# Fitting a minibinder to a phosphopantetheine-binding protein

A serine sits at the tip of a helix in this Streptomyces phosphopantetheine-binding protein, offering both its hydroxyl and its backbone for hydrogen bonds. Beside it lies a hydrophobic patch edged with charges, the site addressed by a 65-residue helical minibinder.

Target sequence: MPVDGTTAAEAVLAAFKDVTGDTAPRGLDTLPQDVGEWTSLAHVRLVHAIEQQLGCELPERFLAVGPSLGELAAAAGTGGGTA

Starting binder: MSREDAEAMERLLRKMGMSPESVESKKEAVERFREFISKYAGSEKDLDEMVKVFDAFIEMLLKNQ

Structure prediction before any mutation:
Amino acid sequence: MPVDGTTAAEAVLAAFKDVTGDTAPRGLDTLPQDVGEWTSLAHVRLVHAIEQQLGCELPERFLAVGPSLGELAAAAGTGGGTA
Amino acid sequence: MSREDAEAMERLLRKMGMSPESVESKKEAVERFREFISKYAGSEKDLDEMVKVFDAFIEMLLKNQ
Repeated sequence: MPVDGTTAAEAVLAAFKDVTGDTAPRGLDTLPQDVGEWTSLAHVRLVHAIEQQLGCELPERFLAVGPSLGELAAAAGTGGGTA
Repeated sequence: MSREDAEAMERLLRKMGMSPESVESKKEAVERFREFISKYAGSEKDLDEMVKVFDAFIEMLLKNQ
């Protein structure tokens, strides 16, 4: 299946559950402050999982904790390998 | 160390411009990782944790050589 916004969103939510062990409490609006388990290490694991699942490479700035799950999905869905 | 963690650390190693085959010194690789990841870690505690996981990854990598 080619990467698009719906597929990217699904991958990000699944990756979040795999990494943190719990479903994102606000879905794509979930922010790091909403989840205590979303540490910097968890974030790196999350970025890796997204990149592997979608076959993309997110810009390096996304290694920093801050973006919502929706923002990560948008970066991945637009072919986020331009970094 | 879990497979997922090892894969994530290897990907970060490659983002640093290194490869598993090119690592000769654990101390140097860990120092480079710390410098690299310090730009993204939100606290010194988080940085220390990430460095610890990377250290374990490199140790495992060198033992398998």

All structures and outcomes here come from computation, not experiment. Each trial makes substitutions in the parent, the best binder so far.

## Around the target's Ser40 helix

Trial 1 changes alanine 8 to leucine and aspartate 46 to asparagine. Ala8 rests against the target's His48, while Asp46 hydrogen-bonds to both the side chain and backbone of target Ser40. The variant is predicted to bind less strongly. Leu8 adds contacts with target Val44 and Arg45, but Asn46 loses the backbone bond. Either substitution could be responsible.

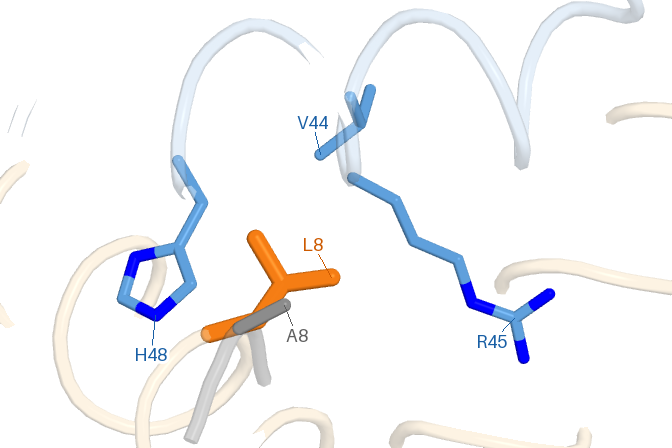
Alanine 8 to leucine, with the old side chain gray, the new one orange, and target Val44, Arg45 and His48 blue. Dashes in these pictures mark polar contacts in a single prediction; some don't hold up in repeat predictions, and the text doesn't count them.

Trial 2 changes leucine 12 to phenylalanine, lysine 15 to glutamine and aspartate 46 to phenylalanine. On the target, Leu12 touches Val44 and Leu63, Lys15 pairs with Glu51 and Glu57, and Asp46 holds Ser40. The combination badly hurts predicted binding. No reliable pose emerges, perhaps because it adds bulk while removing polar anchors.

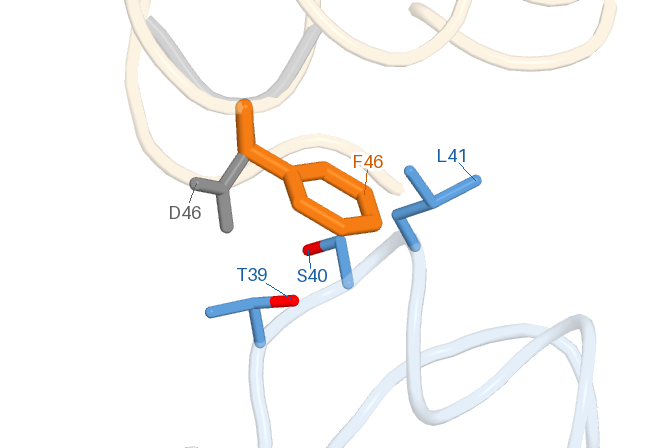
Aspartate 46 to phenylalanine, overlaid on the parent's pose near target Thr39, Ser40 and Leu41.

Trial 3 changes valine 53 to leucine, where the binder's third helix meets target Leu41. With leucine in place, predicted binding rises, and this becomes the parent. Leu53 only grazes target Leu41 and Arg45, so local packing does not explain the gain, though binder Arg11 adds hydrogen bonds to target His48 and Gln52.

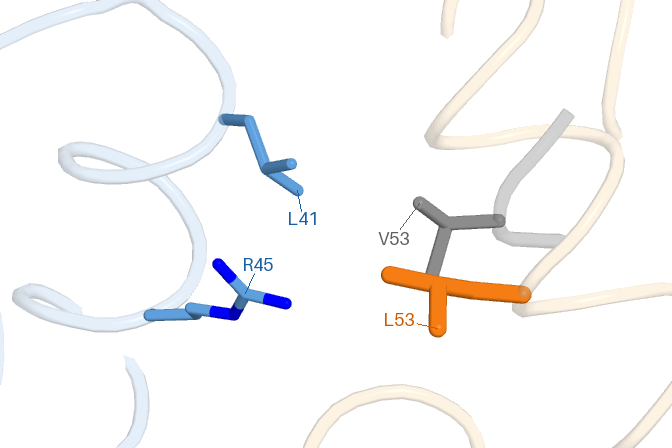
Valine 53 to leucine, beside target Leu41 and Arg45.

## The target's Leu63 patch and its polar rim

Trial 4 changes tyrosine 40 to arginine and leucine 53 to glutamine. Binder Tyr40 lies against target Glu60, Leu63 and Ala64, hydrogen-bonding to the glutamate, while Leu53 makes only glancing contact. The pair leaves the binder far weaker in prediction, with no dependable pose. Arginine could pair with Glu60, but may be a poor replacement for the ring's flat face.

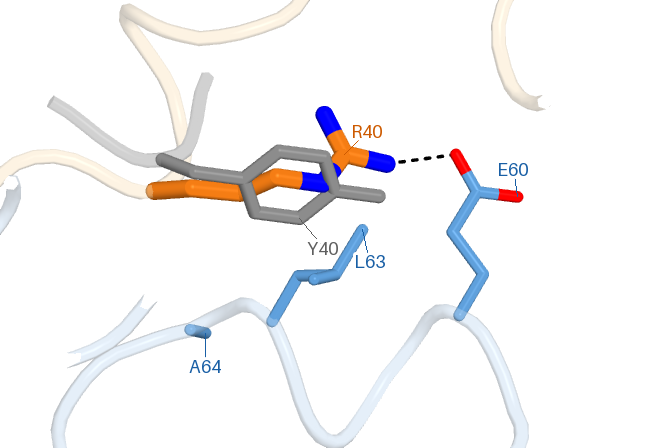
Tyrosine 40 to arginine, beside target Glu60, Leu63 and Ala64.

Trial 5 combines arginine 11 to histidine, leucine 12 to phenylalanine and tyrosine 40 to arginine. Arg11 engages target His48, Glu51 and Gln52, and the other two both touch target Leu63. Engineered into the parent, these substitutions greatly loosen modelled binding. The pose is uncertain, possibly because two neighbors of Leu63 change shape at once.

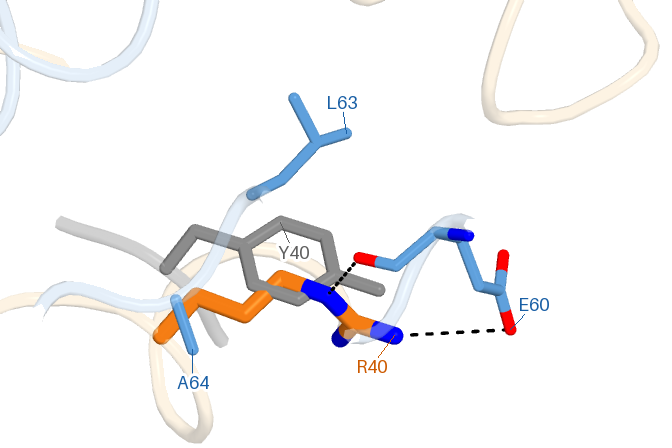
Tyrosine 40 to arginine, with target Glu60, Leu63 and Ala64.

Trial 6 changes only arginine 11 to leucine, replacing the salt-bridge partner of target Glu51. This variant is expected to bind about as strongly, and the parent stays. Leu11 still leans on target His48, suggesting that arginine's polar bonds bring little net benefit.

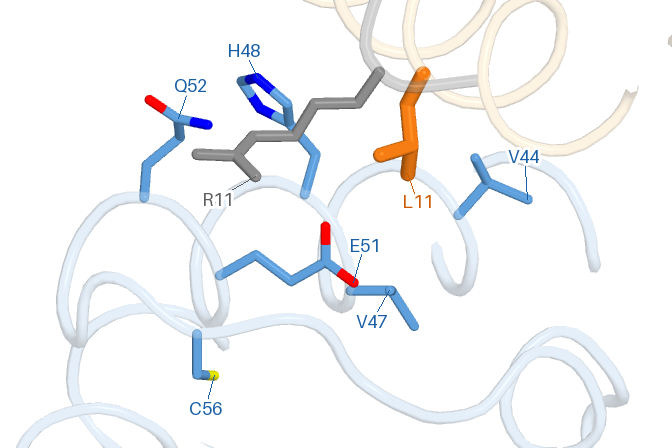
Arginine 11 to leucine, near target Val47, His48, Glu51 and Gln52.

Trial 7 changes alanine 8 to tyrosine and methionine 50 to tyrosine. Ala8 touches target His48, and Met50 covers target Ser40, Leu41 and Val44. The bottom line is much poorer predicted binding. Both rings reach target Val44 and Leu63, but the binder shifts and its Arg11 loses contacts. The rings probably need more room than the original pose allows.

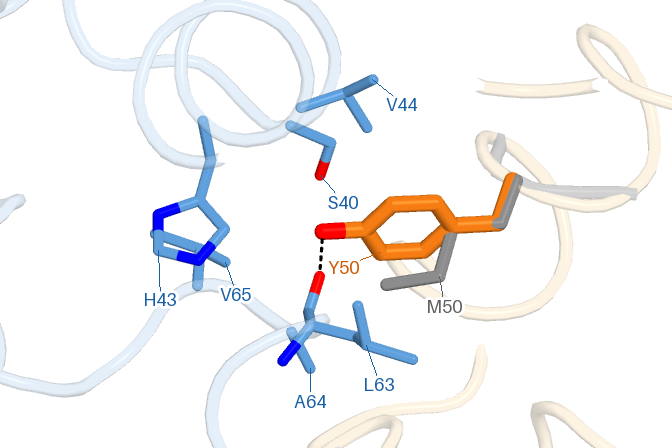
Methionine 50 to tyrosine near target Val44, Leu63 and Ala64, with the parent overlaid on the variant's pose.

## The binder's loop and neighboring tyrosine

Trial 8 changes glycine 42 to alanine, at a loop position whose backbone hydrogen-bonds to target Ser40. This neither helps nor hurts computed binding, so the parent stands. The bond persists, as it needs no side chain, and the methyl finds no new partner.

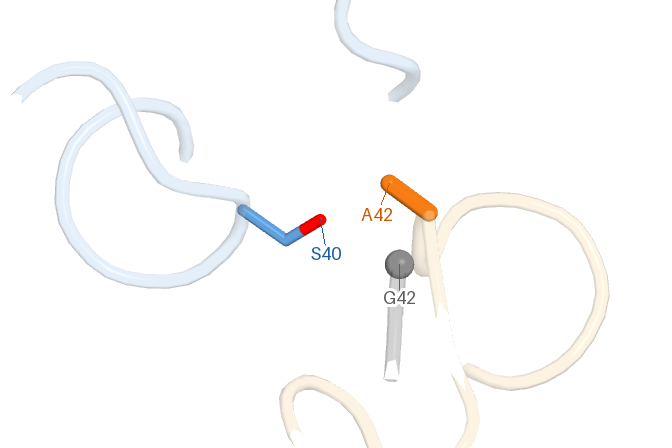
Glycine 42 to alanine, beside target Ser40.

Trial 9 changes tyrosine 40 to glutamine, replacing the ring that spans target Glu60, Leu63 and Ala64. With glutamine in place, predicted binding falls sharply, and no trustworthy pose remains. Glutamine can still hydrogen-bond, so the likely loss is the ring's shape and hydrophobic surface.

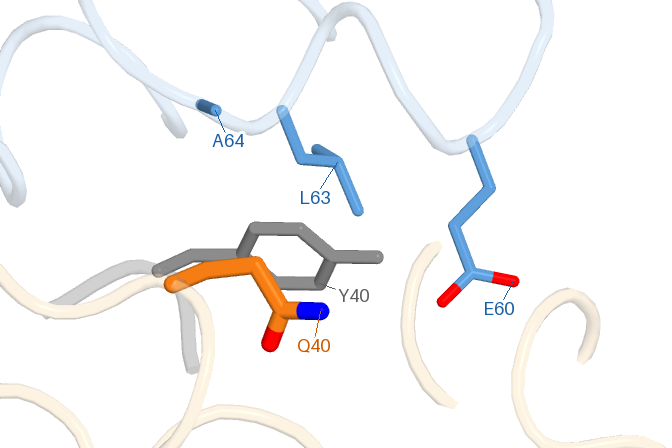
Tyrosine 40 to glutamine, overlaid on the parent's pose near target Glu60, Leu63 and Ala64.

Trial 10 joins tyrosine 40 to glutamine with alanine 41 to leucine and glutamate 49 to arginine. Binder Ala41 and Glu49 just brush target Ser40 and Leu41, respectively. The trio is predicted to make the binder far less potent. Its placement is unresolved, and losing the tyrosine may be explanation enough.

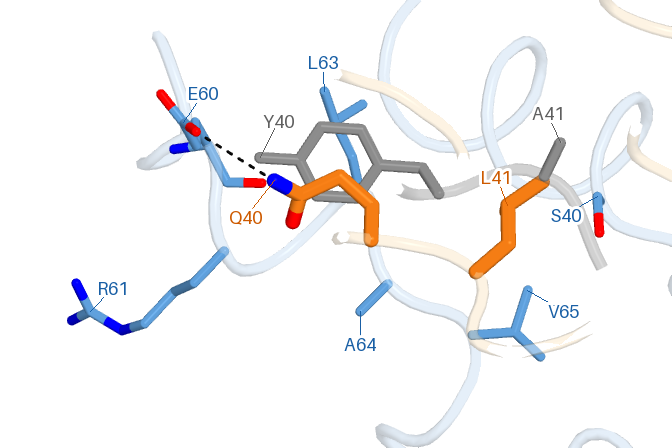
Tyrosine 40 to glutamine and alanine 41 to leucine, near target Ser40, Glu60 and Leu63.

## From the target's His48 to Val65

Trial 11 changes aspartate 5 to asparagine, arginine 11 to leucine and methionine 50 to leucine. Asp5 and Arg11 form salt bridges with target Arg45 and Glu51, while Met50 covers target Ser40, Leu41 and Val44. Together the substitutions tighten modelled binding, and all three carry forward.

Asn5 and Leu50 touch target Leu41, Leu11 meets target His48, and binder Lys15 gains contact with target Leu63. Exposed salt bridges compete with water, so nonpolar packing may repay their loss. Leu11 alone was neutral, which points to the other substitutions or the combination.

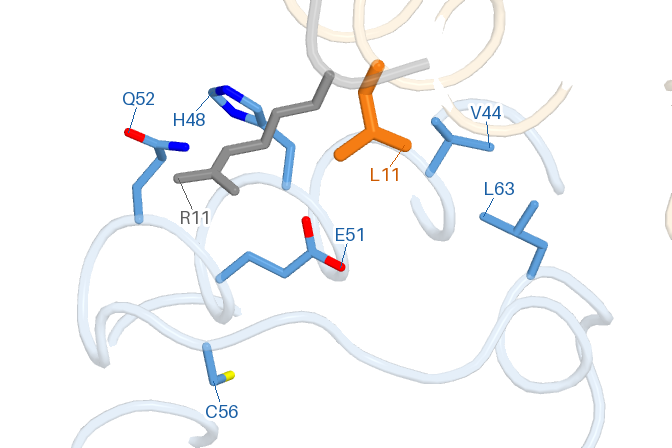
Arginine 11 to leucine, near target Val44, His48, Glu51 and Leu63.

Trial 12 changes alanine 29 to threonine and glycine 42 to alanine. Ala29 has no lasting target contact, and Gly42 bonds to target Ser40. The result is improved predicted binding and a new parent. Ala42 keeps the bond and now reaches target Val65, while Thr29 finds no consistent partner. The added contact may help, but Ala42 was neutral in an earlier parent, so the credit cannot be assigned.

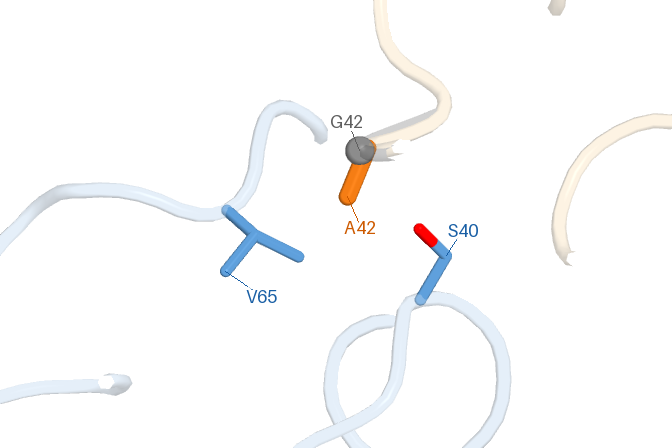
Glycine 42 to alanine, with target Ser40 and Val65.

Trial 13 changes alanine 41 to arginine and glutamate 49 to tyrosine, at positions that skim target Ser40 and Leu41. The variant is expected to bind far less strongly. Arg41 bonds to the backbone of target Leu63 and Tyr49 settles on target Leu41, but binder Ala42 loses both its contacts. The larger residues may unseat the loop.

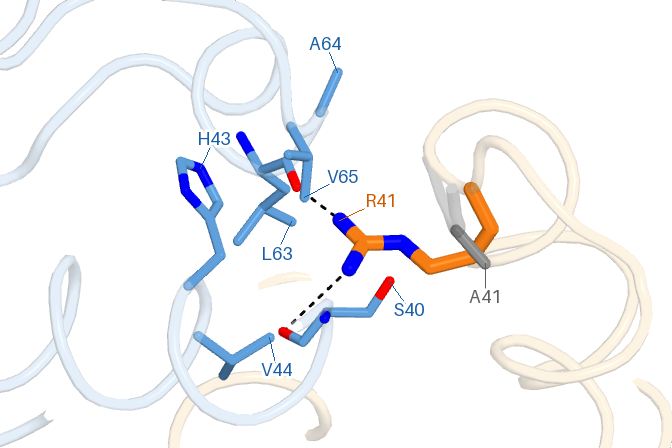
Alanine 41 to arginine, near target Ser40, Leu63 and Val65.

## Around the target's Arg45 and across the site

Trial 14 changes glutamate 4 to isoleucine and tyrosine 40 to isoleucine. Glu4 lies along target Arg45, and Tyr40 spans target Glu60, Leu63 and Ala64. The pair hurts computed binding. Ile4 still touches Arg45, and Ile40 retains Leu63 and Ala64, but Glu60 loses both the hydrogen bond and its salt bridge with binder Lys39. Hydrophobic contact seems to cover only part of tyrosine's job, though Ile4 may also contribute.

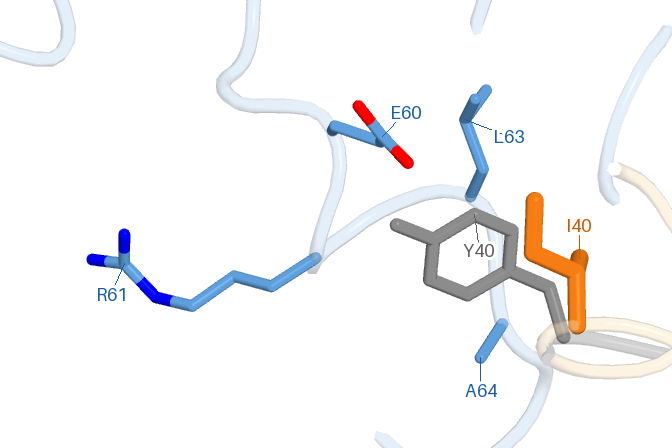
Tyrosine 40 to isoleucine, near target Glu60, Leu63 and Ala64.

Trial 15 changes alanine 8 to tyrosine. In this parent, Ala8 sits against target Arg45. With the ring in place, predicted binding falls. Tyr8 keeps that contact and adds target His48, but may be too bulky for the helices to sit comfortably together.

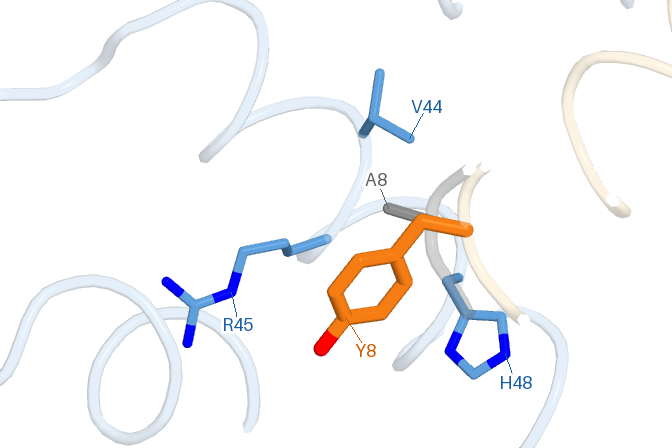
Alanine 8 to tyrosine, beside target Val44, Arg45 and His48.

Trial 16 changes alanine 8 to methionine, at the same contact with target Arg45. The verdict is poorer predicted binding. Met8 also reaches target Leu41 and Val44, yet even a flexible chain appears to fit less well than a methyl.

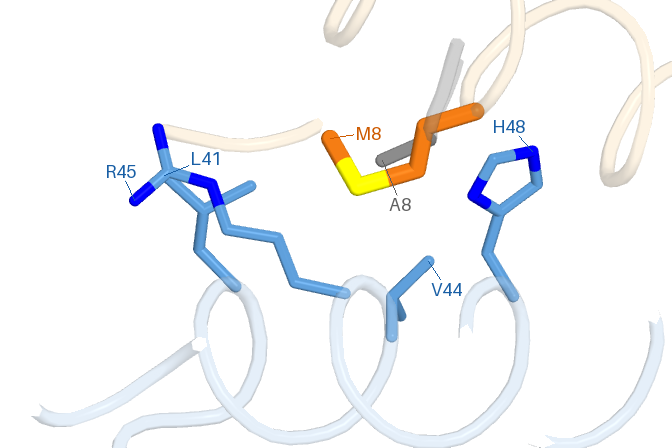
Alanine 8 to methionine, beside target Leu41, Val44, Arg45 and His48.

Trial 17 changes asparagine 5 to aspartate, alanine 42 to glycine and leucine 50 to methionine, restoring three starting residues. On the target, Asn5 grazes Leu41 and Arg45, Ala42 meets Ser40 and Val65, and Leu50 touches Leu41. The reversal is predicted to render the binder less potent than the parent. Met50 adds contact with Ser40, but Asp5 does not recover its salt bridge and Gly42 loses Val65. At least one of the replaced residues appears to matter.

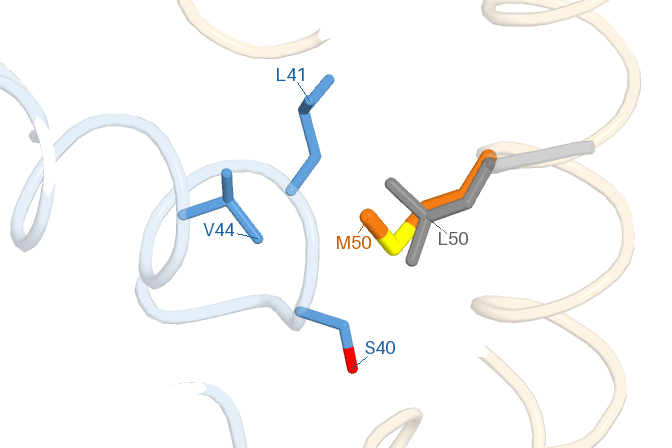
Leucine 50 to methionine, beside target Ser40, Leu41 and Val44.

## The whole interface

The best design comes from trial 12 and is predicted to bind far better than the start. It carries six substitutions, giving Asn5, Leu11, Thr29, Ala42, Leu50 and Leu53.

Final binder: MSRENAEAMELLLRKMGMSPESVESKKETVERFREFISKYAASEKDLDELVKLFDAFIEMLLKNQ

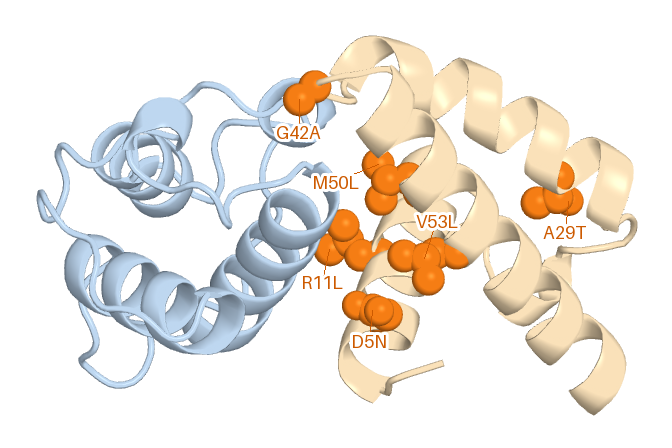
The final complex, with the target pale blue, the binder pale orange, and side chains that differ from the start as orange spheres.

The predictions most clearly favor tyrosine at binder position 40, with its ring on target Leu63 and Ala64 and its hydroxyl joining binder Lys39 at target Glu60. Binder Leu12 and Phe36 complete the hydrophobic cluster, and Lys15 pairs with target Glu51. At target Ser40, they favor hydrogen bonds from binder Asp46 and the backbone of a small residue at 42, although Asp46 is never tested alone.

Along the target's helix, the favored design uses moderate nonpolar side chains: Leu11 against target Val47 and His48, and Leu50 and Leu53 against target Leu41. Salt bridges from binder positions 5 and 11 appear dispensable. The predictions argue against replacing Tyr40 or enlarging Ala8 and, less certainly, against bulky residues at binder positions 41 and 50, even when these add contacts.